Fitting a nanobody to a DUF2288 protein from Halothiobacillus

This site on a DUF2288 domain-containing protein from Halothiobacillus poses a problem of mixed chemistry. Greasy side chains lie among an arginine, a histidine, a glutamate and exposed backbone, so a binder has to cover nonpolar surface while leaving the polar groups either water or a partner.

Target sequence: MTNELFPDDLSPDDLTPEERWSLFAGQTARIEWRELAPLFARGQVVLVDPALDLVDVAVAVADDNKSLVESWMQKAQFGLLDTKTAGTWAEGHTPIWAVVVHPWVLAQARQIQ

Starting binder, a 119-residue nanobody (VHH): QVQLQESGGGLVQSGGSLRLSCAASRNISDFFGMGWYRQAPGNQRELVASIYGNGNKDYVDSVKGRFTISRDIAENTVYLQMNSLNPEDTAVYYCKGEDIINFKEVDYWGKGTQVTVSS

Every structure and every effect of a change described here comes from computational prediction, not measurement. Numbering runs sequentially along each chain and follows no antibody scheme.

In the starting model, the binder's CDR1 sets Phe32 against target Leu39, Val100, His102, Pro103, Trp104 and Val105, while Asp30 makes a backbone hydrogen bond to target His102. From CDR2, Tyr52, Asn54 and Asn56 gather around target Arg42. In CDR3, Glu98 forms a salt bridge with that arginine, Asp99 hydrogen-bonds to the histidine, and Phe103 rests on target Ala29, Ile31, Ala98, Val99 and Val100. This design is the first running best, and each variant is built on the running best and compared with it.

F32G, in CDR1, is predicted to be a strongly affinity-reducing change. Binder Phe32 covers the nonpolar patch around target Pro103 and makes a backbone hydrogen bond to target Gln44. With glycine, the model finds no reliable pose. The likely cost is the lost packing, perhaps along with a floppier loop.

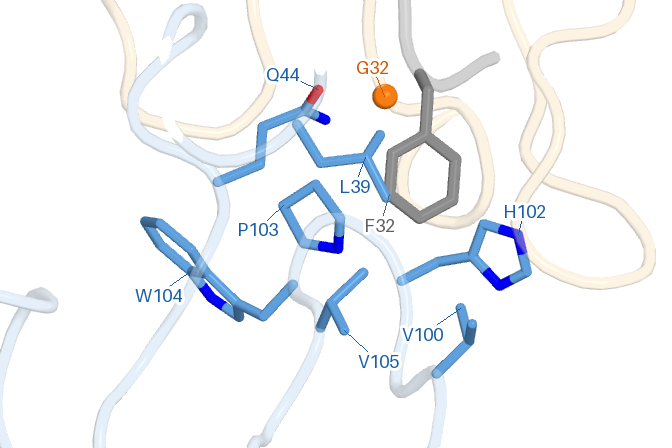
F32G, with the old side chain in gray, the new residue in orange and target residues, including Leu39, His102, Pro103 and Trp104, in blue. Dashes in these pictures mark polar contacts in a single prediction; a bond that most other predictions lack is treated as absent in the text.

With Y52F in place, predicted binding stays about level. Phenylalanine lies against target Arg42 just as this CDR2 tyrosine does, and binder Asp99 gains some packing on target His102. The hydroxyl appears dispensable, but removing it brings no clear benefit, so tyrosine stays.

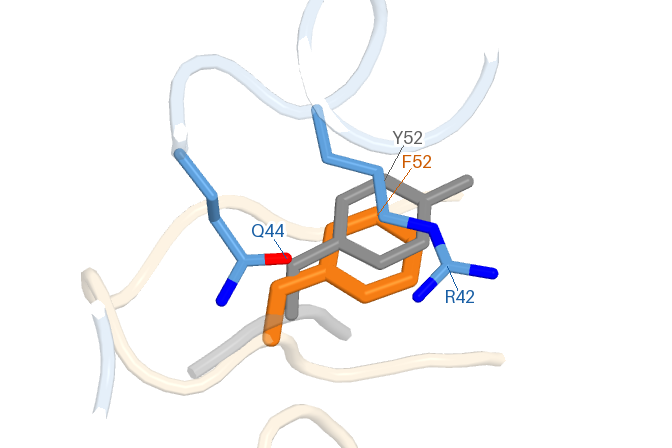
Y52F beside target Arg42 and Gln44.

By the model's reckoning, E98L/F103Q is a much weaker binder than the running best. Leucine cannot reproduce the salt bridge from binder Glu98 to target Arg42, and glutamine puts a polar amide where binder Phe103 meets nonpolar side chains. No dependable complex emerges, and either CDR3 change could be responsible.

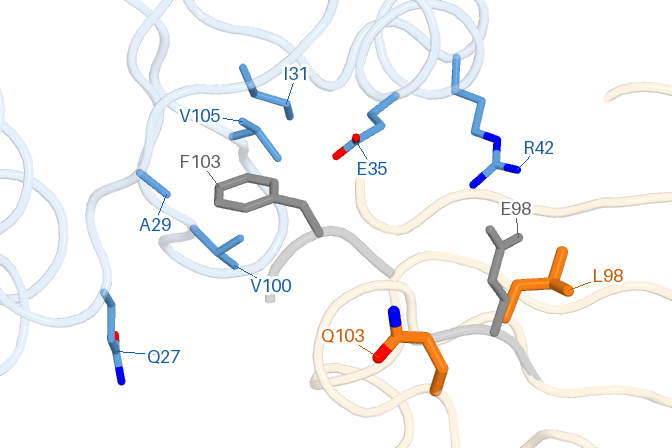
E98L/F103Q laid onto the earlier design's pose, with target residues including Ala29, Ile31, Arg42 and Val100.

After D30L/Y52Q, the binder is expected to show a large loss in affinity. Its Asp30 bonds to target His102 through backbone, which leucine could in principle preserve, while glutamine lacks the flat ring that Tyr52 offers target Arg42. The placement becomes uncertain, and the two effects cannot be separated.

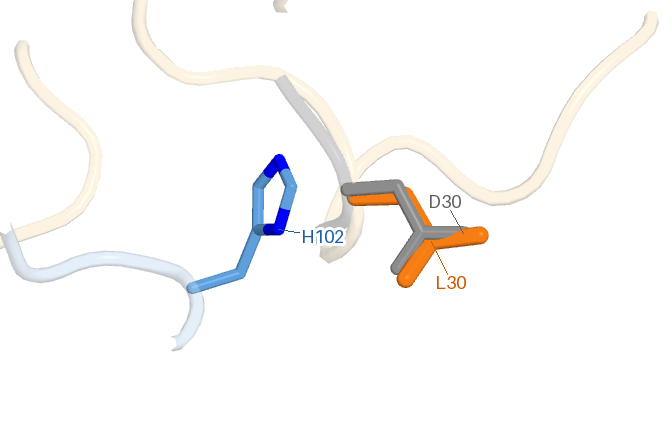
D30L near target His102, with the variant overlaid on the earlier design's pose.

For Y52G, the computed verdict is an impaired binder. Nothing remains of the side chain that leans on target Arg42, and the model no longer settles on a pose. Since phenylalanine is tolerated here, the ring seems to be the useful part, which fits the tendency of aromatic faces to pair with arginine.

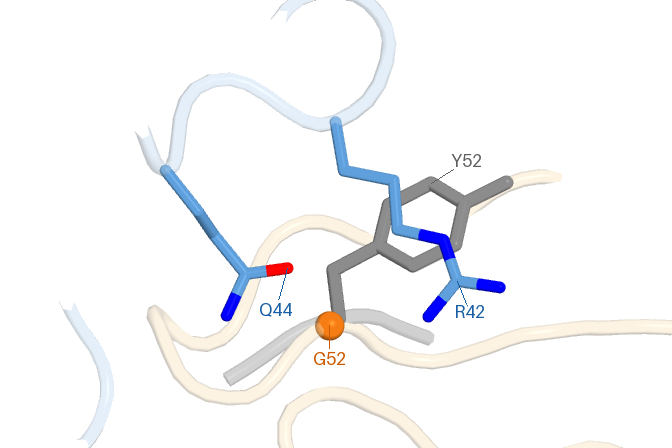
Y52G with target Arg42 and Gln44.

Y52W/G53L is predicted to weaken binding greatly. In the running best, binder Tyr52 lies on target Arg42, and neighboring Gly53 just grazes target Gln44 and Pro103. Enlarging both may crowd CDR2, or the loop may need glycine's backbone freedom, but there is no trustworthy pose to check either idea against.

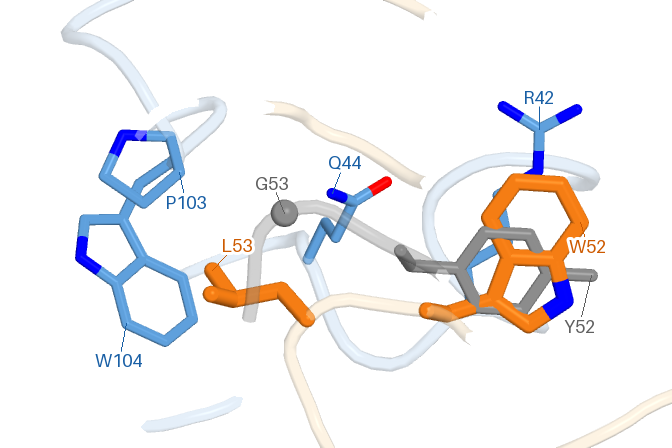
Y52W/G53L with target Arg42, Gln44, Pro103 and Trp104.

Y52K is modelled as a sharply affinity-reducing change. It replaces the ring beside target Arg42 with a flexible, positively charged chain, and the complex becomes ill-defined. Repulsion on top of lost packing would explain why lysine fares worse than glycine.

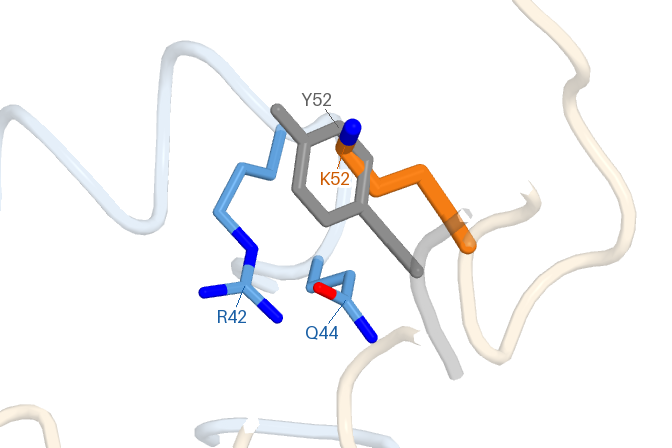
Y52K next to target Arg42 and Gln44.

With D30W/F32G in place, predicted binding falls steeply. CDR1 gains bulk where Asp30 meets target His102 and loses the ring covering the nonpolar patch, leaving no convincing pose. F32G alone already produces a large drop, so this says little about the tryptophan.

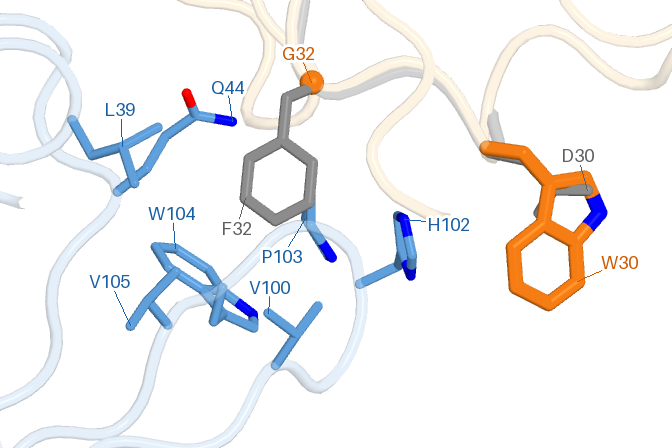
D30W/F32G laid onto the earlier design's pose, with target residues including Leu39, His102, Pro103 and Trp104.

The model rates I101T/F103Y a far weaker binder than the running best. Binder Ile101 has no consistent contact with the target, whereas Phe103 sits on the nonpolar surface around target Ala29 and Ile31. A hydroxyl may be costly to bury there, or threonine may alter the shape of CDR3. With the pose unresolved, both remain possible.

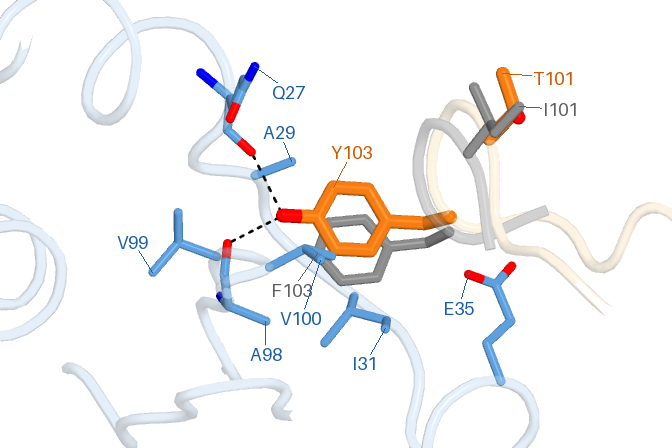
I101T/F103Y with target residues including Ala29, Ile31, Ala98 and Val100.

After F32L/I100L, the binder is expected to show a large gain in affinity. Its Leu32 keeps the backbone hydrogen bond to target Gln44 and the packing on target His102 and Pro103, though it covers less of the patch than phenylalanine. In CDR3, Ile100 only brushes target Leu39, and its replacement brushes both target Leu39 and Val100.

These contacts do not explain so large a gain. The leucines may let the two loops seat more comfortably, but neither can be credited alone. Both are carried forward in the new running best.

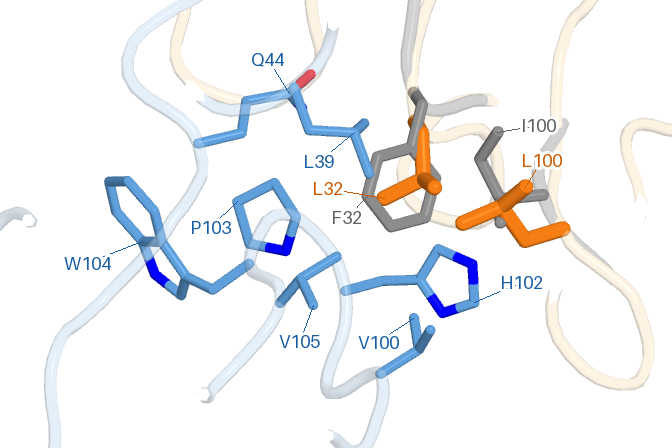
F32L/I100L with target residues including Leu39, Gln44, Val100, His102 and Pro103.

For N54L/F103Y, the computed verdict is a badly impaired binder. Binder Asn54 hydrogen-bonds to the backbone of target Arg42 and Gly43 and rests against target Trp104, and a leucine side chain cannot make such bonds. Tyrosine again adds a hydroxyl to binder Phe103, whose nonpolar contacts now include target Val105. No reliable pose results. Both variants containing F103Y fare poorly, but neither isolates it.

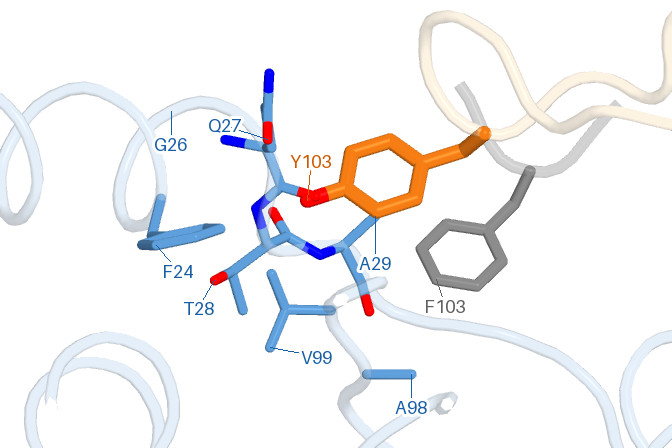
F103Y with the variant overlaid on the earlier design's pose, near target residues including Gln27, Ala29, Ala98 and Val99.

D30W/F31Y is predicted to weaken binding severely. Both CDR1 positions adjoin target His102, Asp30 through its backbone hydrogen bond and Phe31 through a glancing contact. The model cannot place this variant with confidence. Larger side chains may disturb the stretch of loop that presents binder Leu32.

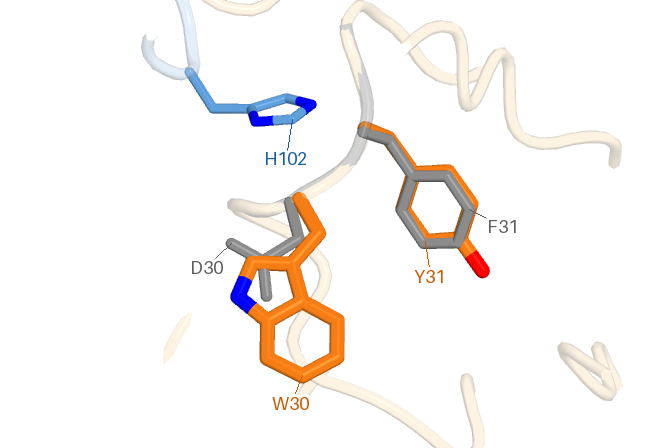
D30W/F31Y laid onto the earlier design's pose, beside target His102.

D58K comes out as an affinity-neutral change in the model. Neither aspartate nor lysine at this CDR2 position makes lasting contact with the target, which probably explains why a charge reversal matters so little. Binder Asn54 picks up packing on target Gln44, but the change is not kept.

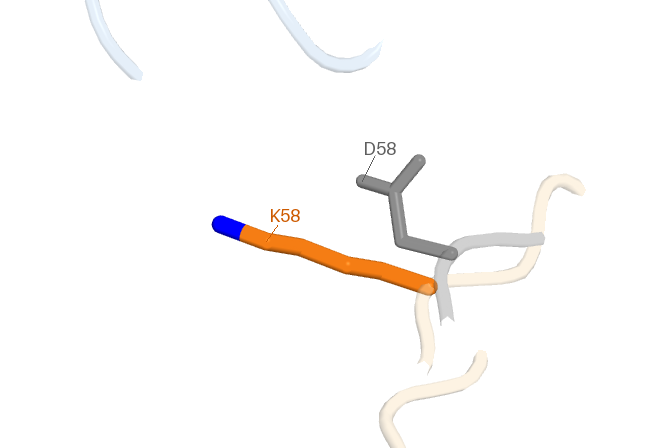
D58K, with no target residue close enough to be drawn.

With F103I in place, predicted binding rises. Isoleucine keeps the packing on target Ala29, Ile31, Ala98 and Val99 but gives up target Val100 and Val105, while binder Leu32 now reaches that Val105. A smaller residue at this point in CDR3 may let other parts of the binder settle closer. This variant becomes the running best.

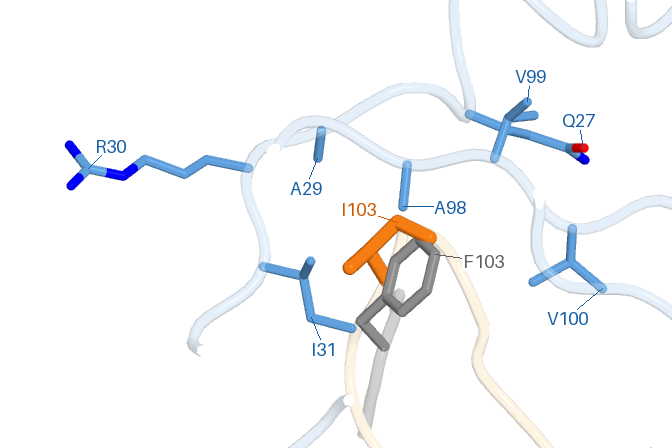
F103I with target residues including Ala29, Ile31, Ala98 and Val99.

By the model's reckoning, D58K on this new background is about as good a binder as the running best. Once again, neither the old nor the new side chain engages the target steadily, and binder Asp58 is retained.

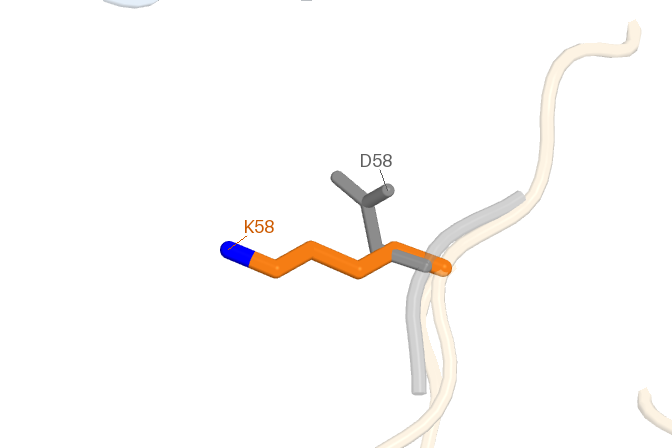
D58K, with no target residue near enough to appear.

After D30V/E105D, the binder is expected to lose a great deal of affinity. Beforehand, its Asp30 bonds to target His102 and its Glu105, in CDR3, lightly touches target Glu35. Afterward there is no credible pose. Branched valine may distort CDR1, while aspartate keeps the negative charge on a shorter arm, but their shares of the loss are unknown.

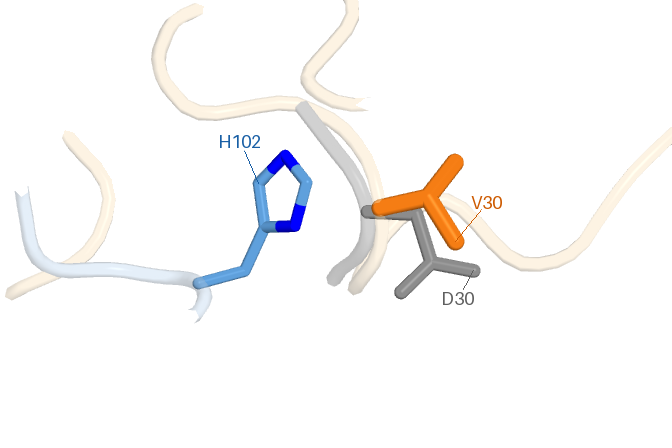
D30V near target His102, with the variant overlaid on the earlier design's pose.

For N102K/I103G, the computed verdict is an improved binder. Binder Lys102 skims target Gly26, Gln27 and Ala29 as the asparagine does, and adds a light touch on target Arg30. Binder Gly103 gives up the isoleucine's packing and only grazes target Ala29, Arg30, Ile31 and Glu35. Meanwhile, binder Leu100 now packs against target Ile31, Leu39 and Val105.

A plausible reading is that less bulk and a freer backbone let CDR3 lower its leucine onto the nonpolar surface, although the two changes are not tested separately. Both enter the running best.

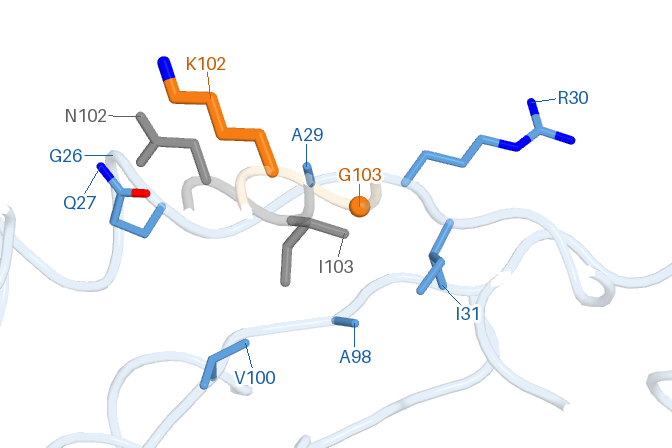
N102K/I103G with target residues including Gly26, Gln27, Ala29, Arg30 and Ile31.

F31Q/D99T is predicted to weaken binding greatly. Binder Gln31 brushes target His102 much as phenylalanine does, but Thr99 loses the aspartate's hydrogen bond to that histidine. Binder Leu32 also loses its packing on target His102 and Pro103, and a new backbone hydrogen bond from binder Ser29 to the histidine evidently fails to compensate. The contacts here seem to depend on one another, though either change could set off the loss.

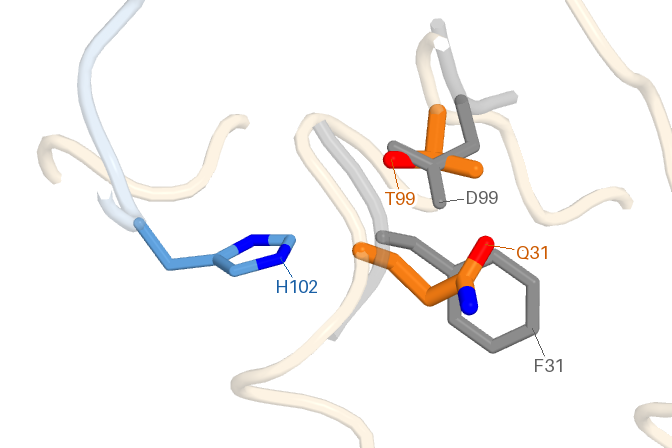
F31Q/D99T beside target His102.

L32K is modelled as a strongly affinity-reducing change. Binder Leu32 lies against target Leu39, His102, Pro103 and Val105, with its backbone hydrogen bond to target Gln44, and lysine leaves no well-defined complex. The probable cost is stripping water from a charged group to bury it on a mostly nonpolar patch.

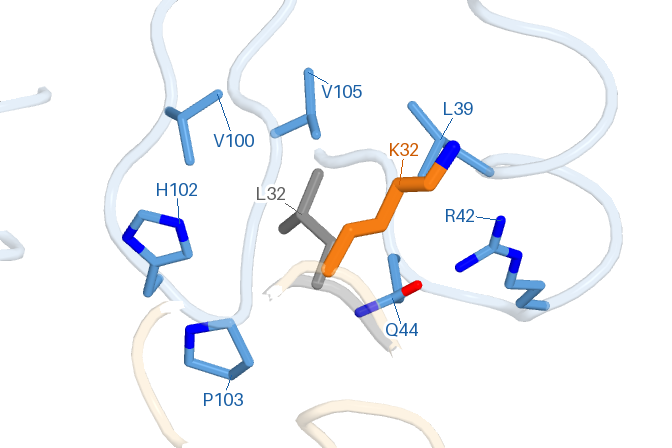
L32K laid onto the earlier design's pose, with target residues including Leu39, His102, Pro103 and Val105.

The best design overall is the one produced by N102K/I103G. Relative to the start it carries F32L/I100L/N102K/F103G, and it is predicted to bind far better, with a confidently modelled interface.

Its sequence: QVQLQESGGGLVQSGGSLRLSCAASRNISDFLGMGWYRQAPGNQRELVASIYGNGNKDYVDSVKGRFTISRDIAENTVYLQMNSLNPEDTAVYYCKGEDLIKGKEVDYWGKGTQVTVSS

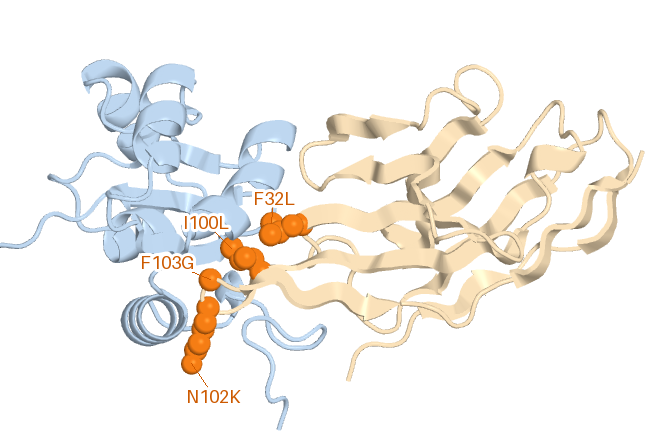
The whole final complex, with the target in pale blue, the binder in pale orange and the side chains that differ from the start as orange spheres.

For this target, the predictions favor medium-sized hydrophobic side chains at binder positions 32 and 100, where leucines together cover target Ile31, Leu39, Val100, His102, Pro103 and Val105. At binder position 103 they favor less bulk: isoleucine beats phenylalanine, and glycine paired with Lys102 does better still. Binder position 52 is best served by tyrosine or phenylalanine against target Arg42, while position 58 accepts either charge.

The favored design also keeps its polar contacts, with binder Asn54, Asn56 and Glu98 on target Arg42, and binder Asp30 and Asp99 on target His102. That evidence is less direct, since Asn56 is never varied and the others change only alongside a second position. Binder Glu105 adds a backbone hydrogen bond to target Glu35, though it brings like charges close together.

The clearest things to avoid in the binder are glycine or lysine at positions 32 and 52. Replacing its Asp30, or putting glutamine or tyrosine at position 103, also deserves caution, because every combination that does so is predicted to bind far worse.